The target was a caspase family p20 domain-containing protein from Rotaria magnacalcarata, possibly just one domain of it. The site was a helical face and the strands and loops beside it, with hydrophobic side chains flanked by charged ones. The binder was a 124-residue nanobody. Every structure and binding outcome here came from a prediction model, with nothing measured in an assay.

Target sequence: MTSATLRSKKRALVIGIDQYVDKASTLQTCVADAIDLGKALREIKFEISQETNCSYTRFKEMTDNFMRTIQNGDFIVFYFAGHGLQSDDKNYLLSSDYC

Starting nanobody: QVQLVESGGGLVQAGGSLRLSCAASERISSAFYMGWFRQAPGKEREFVAAIFMRGGSTDYADSVKGRFTISRDNNKNTISLQMNSLKPEDTAVYYCAALYLVPRGGGSIGELHWGQGTQVTVSS

This is the structural model for those sequences.
């Protein structure tokens, strides 16, 4: 057992999307909820990656970067507030640029 | 509870190839993100490769890019890692990971699951 494996980190990716290309899809609280969660997690020493109203490209970049940093034993929070879509046994999270 | 089981590890000479497989107890098409990580003795676990299940796009650590290929097989409900041109530095326990999304409080929360690992040893 190494000292590196004894150290747990608390890591979070927190995303909130209220604004969409289709204005009828606008939400009211998702950005605020993401910000509030990020603030609360920061108070208990999570390393926070946070984004609001992002494009698919940015969403993928943030997710990829987050997954690259995960270590065994880390406490992980992945949170998304916004529209979801389930189709053909697949779950989709909808970024701001979804049409 | 999602369970992930790795297989395909073993001993191989430098320059050789191995193919790892990860079988999931839940449908992989429902996962958000799946990937491979590895941990060498005395080192921290590091990212190797991943697939973003929504569109099938992939990502690789620089150290394996061009040598390793991640793929999925929805019919067998597995992801795989084809490892070519293996080097002694690739010696590690390889872990499968999957991130599944669960609806919660108007949003979704990710549940990260790990396999038990499979040993890969590359002799010089």

Numbering runs sequentially along each chain, not by an antibody scheme, and edits always refer to the binder. At the start, CDR1 and CDR2 covered the target's helix around T63, while CDR3 made backbone hydrogen bonds with the target's strand at F78 and F80. Each mutant was compared with the parent sequence, meaning the best design up to that point.

With S to E at position 29 (CDR1) and S to E at position 57 (CDR2), the complex was predicted to be tighter than with the starting design. Both serines had only grazed the target. E29 now lay against the target's K90, and E57 formed a salt bridge with its K60. Placing acids beside lysines plausibly helped, though the edits were not tested separately. This mutant became the parent sequence.

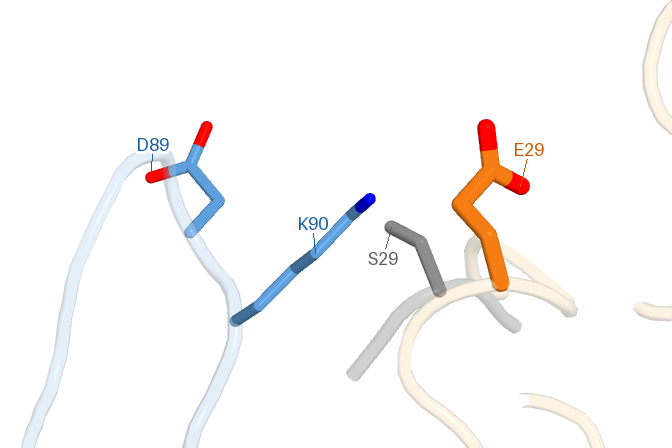
S to E at position 29 near the target's D89 and K90, with the old side chain gray, the new one orange and target residues blue. These views use one predicted model apiece and draw its polar contacts as dashes; the text follows the consensus of the predictions, so the two can differ.

For L to I at position 99 and S to P at position 108, both in CDR3, the computed verdict was greatly reduced binding. L99 had rested on the target's F78, and S108 had paired its backbone with the target's F80. The mutant could not be placed reliably. Proline has no backbone NH and may have disrupted the pairing, but the isoleucine could also have contributed.

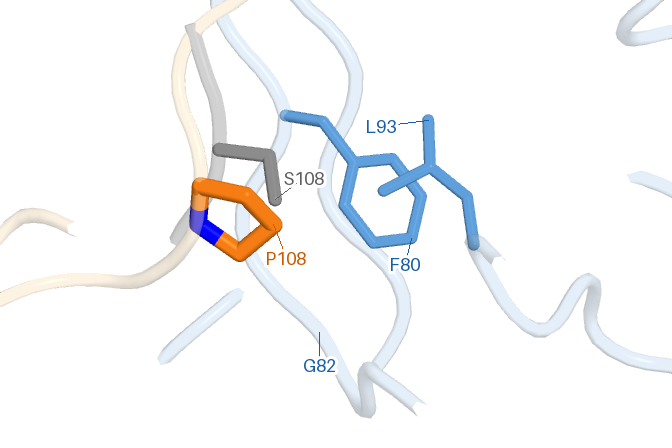
S to P at position 108, with the target's F80, G82 and L93.

After E to D at position 57 and I to F at position 109 (CDR3), the complex was expected to form more readily. The shorter acid kept the salt bridge to the target's K60. Where I109 had met only the target's Y79, F109 also reached L37 and V77, suggesting that this hydrophobic patch had room for a ring. Both edits were carried forward.

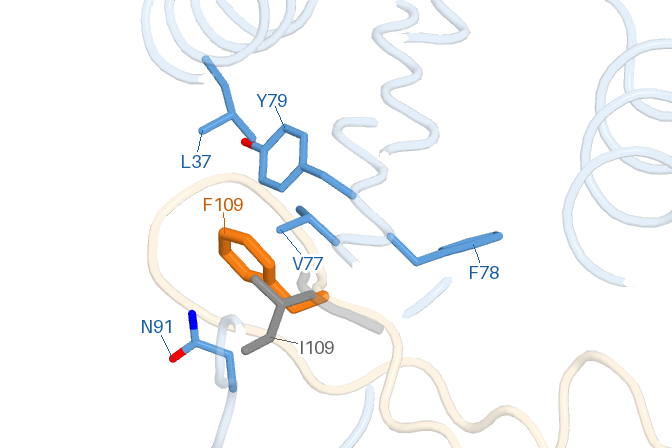
I to F at position 109, with the target's L37, V77 and Y79.

S to W at position 108, on its own, came out as a predicted gain. The backbone pairing with the target's F80 survived, and the indole added packing against its F80, G84 and L93. The pose shifted too, bringing the binder's Y33 onto the target's T63. The large ring probably buried surface that serine had left open, and it joined the parent sequence.

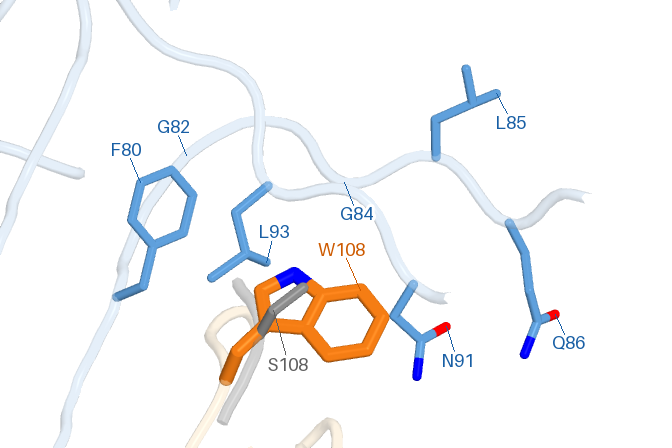
S to W at position 108, with the target's F80, G84 and L93.

When the binder carried R to N at position 54 (CDR2) and W to A at position 108, its modelled affinity fell. N54 lay against the target's Y92, as arginine had. A108 kept the backbone pairing but gave up all of the indole's packing, which looked the likelier cause. Neither edit was kept.

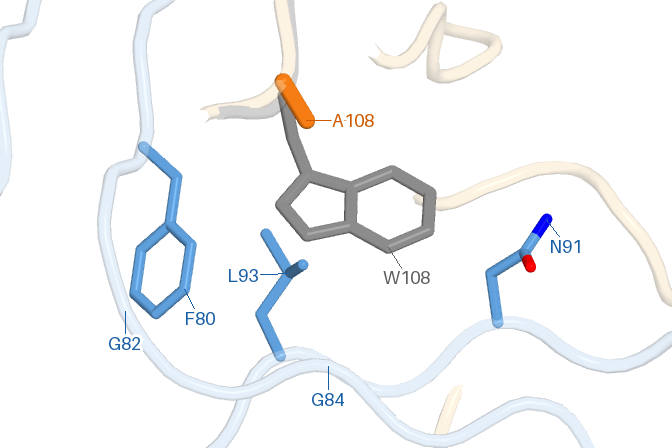
W to A at position 108, with the target's F80, G84 and L93.

The complex bearing F to N at position 32, Y to W at position 33 (both CDR1) and G to H at position 107 (CDR3) was likely no different in strength from that of the parent sequence. N32 largely withdrew from the target's F59, T63, F78 and L93. W33 still covered the target's T63 and M67 and hydrogen bonded to D64. H107 reached the target's D33 and Y79, where glycine had made little contact. Gains and losses may have cancelled, and the parent sequence stayed.

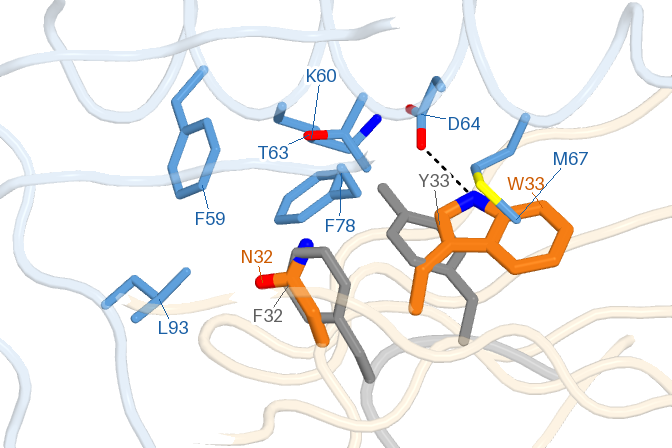
Y to W at position 33 and F to N at position 32, with the target's F59, T63, D64, M67 and F78.

The predicted verdict on S to Y at position 30 and G to D at position 35, both in CDR1, was much weaker binding. Y30 exchanged serine's hydrogen bond to the backbone of the target's D89 for packing against D89 and K90. D35, like glycine, only brushed the target's M67, but the binder's F37 lost hold of that methionine. A charge beside this greasy spot may have been costly, although neither edit was isolated.

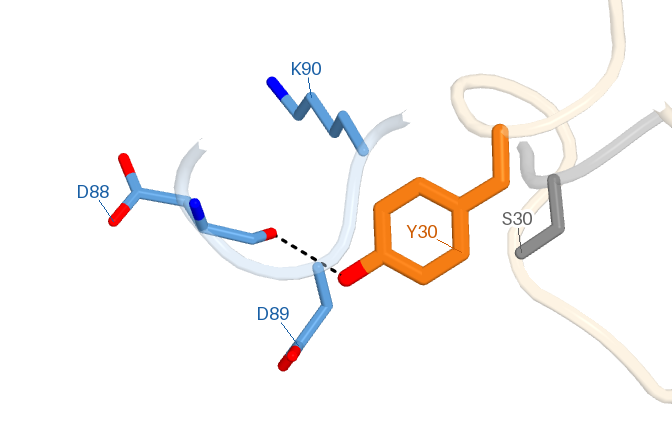
S to Y at position 30, with the target's D88, D89 and K90.

Given R to N at position 54 alone, the complex was expected to form about as readily as before. N54 kept the contact with the target's Y92 and added a hydrogen bond to the backbone of L93, while the binder's Y33 lost hydrogen bonds to the helix. The edit was not adopted, but it pointed to alanine at 108 as the cause of the earlier drop.

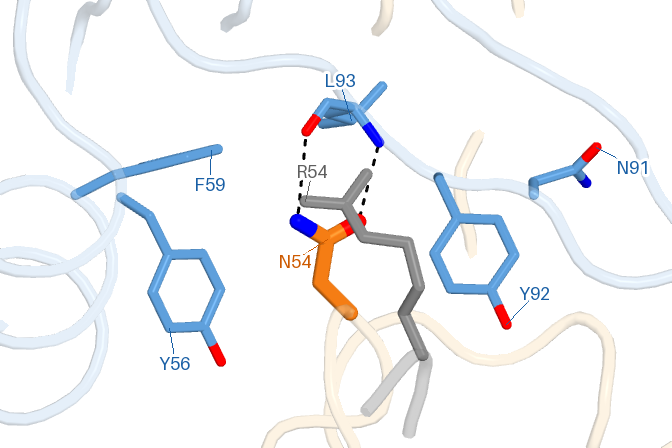
R to N at position 54 near the target's Y92 and L93, with the old binder laid onto the new pose.

Combining R to K at position 27 (CDR1), Y to R at position 33 and R to N at position 54 was computed to be neutral. K27 preserved the salt bridge to the target's D89. R33 kept tyrosine's contacts with the target's T63 and M67 and formed a salt bridge with D64, while N54 hydrogen bonded to the backbone of the target's N91. The new residues apparently did much the same jobs as the old, and none was kept.

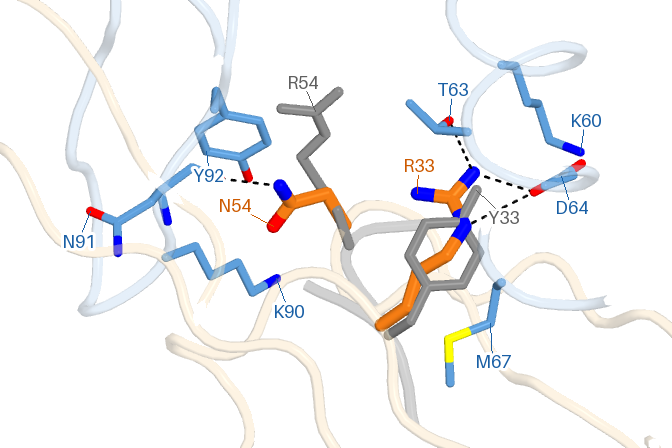
Y to R at position 33 and R to N at position 54, with the target's T63, D64, M67, N91 and Y92.

With S to N at position 30, predicted affinity held steady. Asparagine leaned on the target's D89 without making serine's hydrogen bond to its backbone, so that bond seemed dispensable. The parent sequence retained serine.

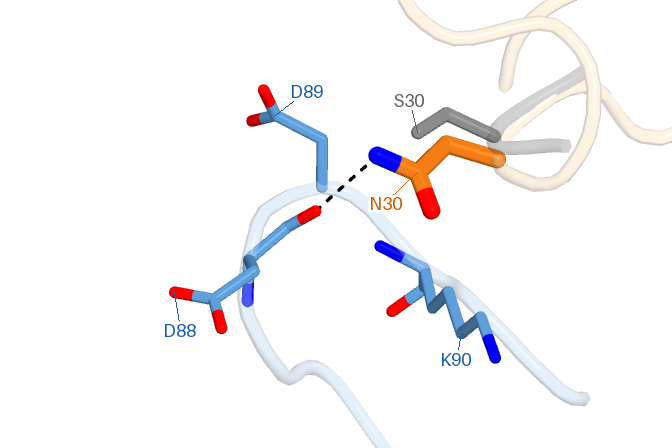
S to N at position 30, with the target's D88, D89 and K90.

For F to Q at position 32 and G to N at position 35, the modelled complex was about as tight as that of the parent sequence. Q32 abandoned phenylalanine's hydrophobic contacts and hydrogen bonded to the backbone of the target's N91, while N35 bonded to the backbone of the target's M67. The binder's F37 again lost M67, so that loss alone hardly explained the drop with Y30 and D35. Neither edit was carried forward.

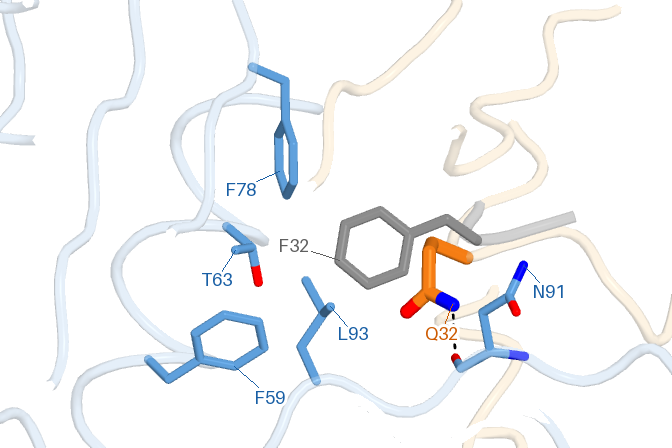
F to Q at position 32, with the target's F59, T63, F78 and N91.

The computed verdict on R to I at position 54 was unchanged binding. Isoleucine maintained the contact with the target's Y92 and also touched K90. Arginine's charge appeared unnecessary here, but replacing it brought no advantage, so the parent sequence stood.

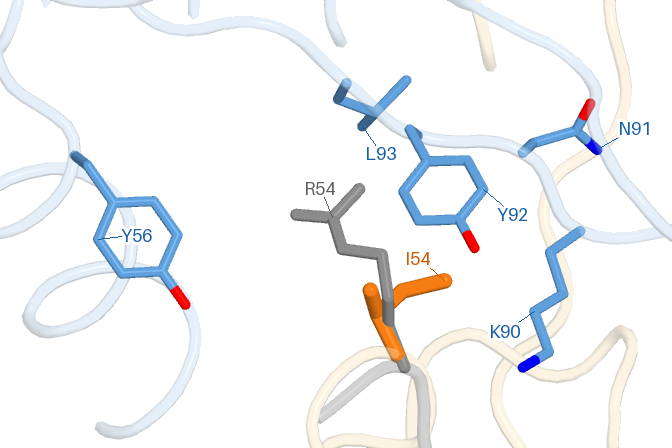
R to I at position 54, with the target's K90 and Y92.

Once the binder had F to L at position 32, R to N at position 54 and G to M at position 105 (CDR3), the complex was predicted to form more readily. L32 kept the target's F59 and F78 but released T63 and L93. N54 hydrogen bonded to the target's Y92 and to the backbone of L93, and M105 skimmed the target's Y79, where glycine had had no lasting contact. The binder's E29 also gained backbone pairing with the target's N91, although Y33 lost its hydrogen bonds. Since N54 alone had been neutral, the benefit presumably involved the other edits, perhaps through a closer seating against this strand. All three entered the parent sequence.

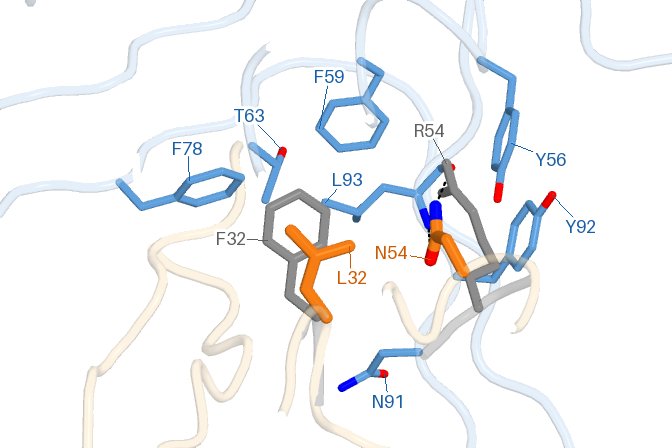
R to N at position 54 and F to L at position 32 near the target's F59, F78, Y92 and L93, with the old binder laid onto the new pose.

L to S at position 99 with G to S at position 110 (CDR3) registered as a large predicted loss. Both original residues had engaged the target's F78, L99 through its side chain and G110 through its backbone. No dependable pose emerged for the mutant. Removing hydrophobic cover or crowding the paired strand could each have been responsible.

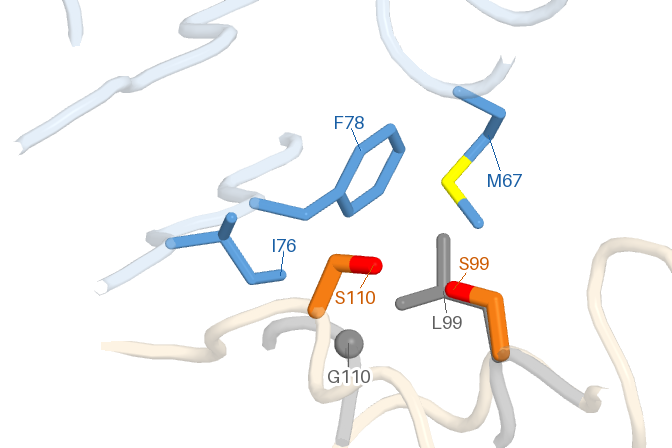
G to S at position 110 and L to S at position 99 near the target's M67, I76 and F78, with the mutant laid onto the earlier design's pose.

With N to V at position 54, expected affinity dropped. Valine still touched the target's Y92, but the hydrogen bonds to Y92 and L93 disappeared, as did the pairing of the binder's E29 with the target's N91. Isoleucine had been tolerated earlier, so asparagine's polar contacts seemed to matter specifically in this newer parent sequence, which kept N54.

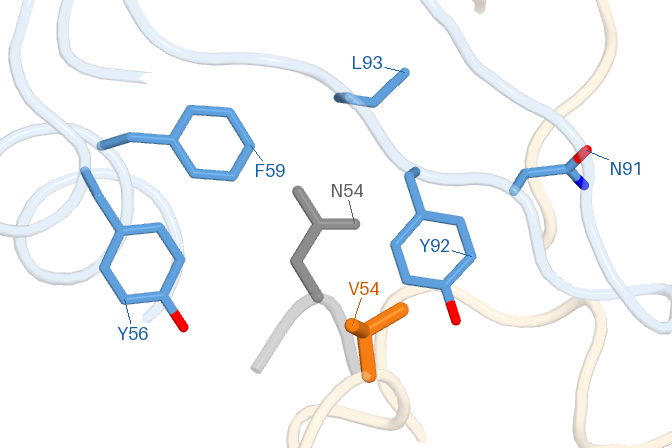
N to V at position 54, with the target's N91, Y92 and L93.

The complex with S to N at position 30, W to K at position 108 and F to L at position 109 was likely far looser than with the parent sequence. N30, like serine, hydrogen bonded to the target's N91. K108 held the backbone pairing but lost the packing against the target's F80, G84, Q86, N91 and L93, and L109 kept only the target's Y79. As N30 had been harmless before, losing the aromatic rings was the more plausible explanation.

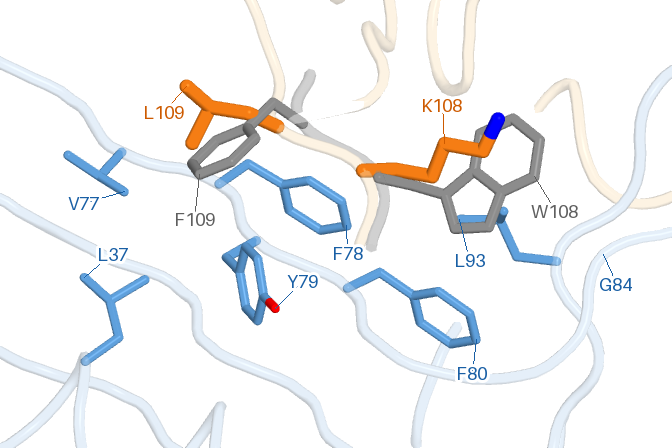
W to K at position 108 and F to L at position 109, with the target's L37, V77, Y79, F80, G84 and L93.

For Y to F at position 33 and F to L at position 109, the modelled verdict was sharply reduced binding. F33 stayed on the target's M67 but left T63. L109 no longer filled the patch at the target's L37, V77 and Y79, and the binder's F52 lost the target's Y56 and F59. This fit a need for the ring at 109, though the edit at 33 may have shared the blame.

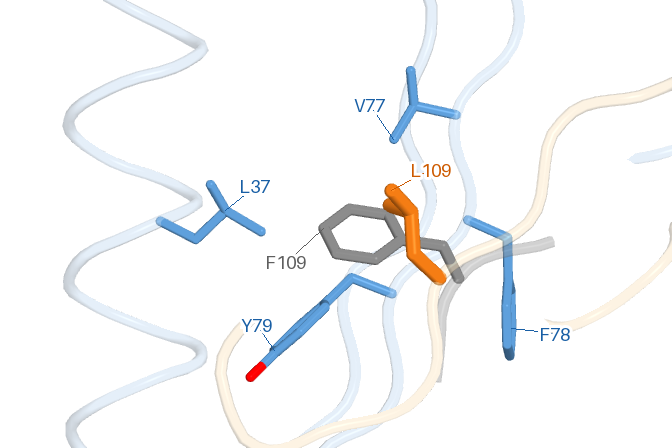
F to L at position 109, with the target's L37, V77, F78 and Y79.

After E to Q at position 29, the complex was expected to form just as readily. Glutamine preserved both the packing against the target's K90 and the backbone pairing with N91, suggesting that the negative charge mattered little. E29 remained in the parent sequence.

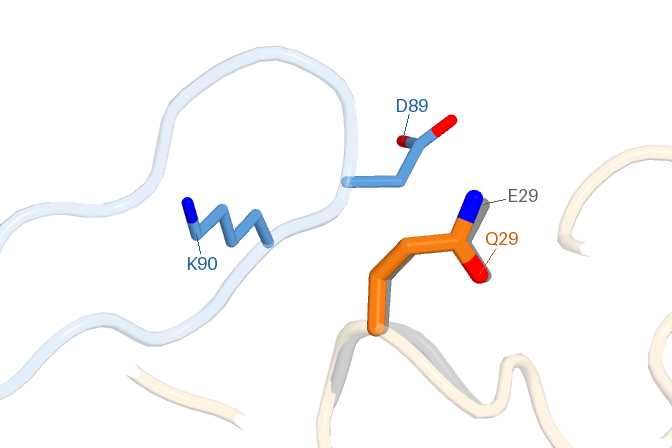
E to Q at position 29, with the target's D89 and K90.

L to V at position 32 together with N to V at position 54 came back as a predicted loss. The shorter V32 reached the target's F78 but not F59. V54 moved to the target's Y56, giving up asparagine's contacts with Y92 and L93. Valine at 54 had already been unfavorable alone, so the effect of V32 remained uncertain.

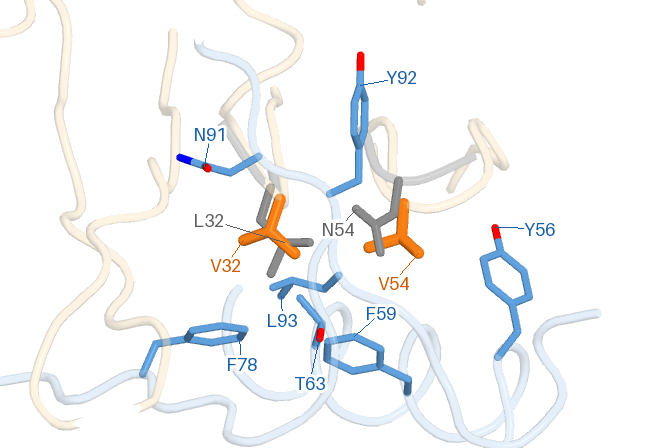
N to V at position 54 and L to V at position 32, with the target's Y56, F59, F78, Y92 and L93.

The best design overall carried E29, L32, N54, D57, M105, W108 and F109. It had a confidently modelled interface and was predicted to bind far better than the starting nanobody.

Final sequence: QVQLVESGGGLVQAGGSLRLSCAASERIESALYMGWFRQAPGKEREFVAAIFMNGGDTDYADSVKGRFTISRDNNKNTISLQMNSLKPEDTAVYYCAALYLVPRMGGWFGELHWGQGTQVTVSS

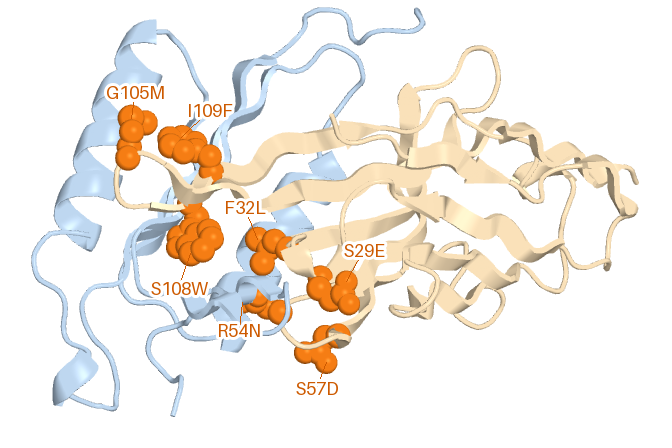
The whole final complex, with the target pale blue, the binder pale orange and side chains that differ from the start as orange spheres.

The predictions favored a CDR3 that paired with the target's F78 and F80 through the backbones of G110 and W108, with large aromatic side chains to anchor it. Tryptophan at 108, covering the target's F80, G84 and L93, had the clearest support. Phenylalanine at 109 suited the patch at the target's L37, V77 and Y79, and L99 covered the target's F78.

Around that core, the favored binder had leucine at 32 against the target's F59 and F78, and a long or aromatic residue at 33 over its T63 and M67. It also had asparagine at 54 bonding to the target's Y92 and L93, an acid at 57 near its K60, and glutamate or glutamine at 29 beside its K90.

The predictions argued against valine at 54 and against giving up the rings at 108 and 109. Proline at 108, isoleucine or serine at 99, serine at 110, phenylalanine at 33, tyrosine at 30 and aspartate at 35 also looked risky, though each was seen only alongside another edit.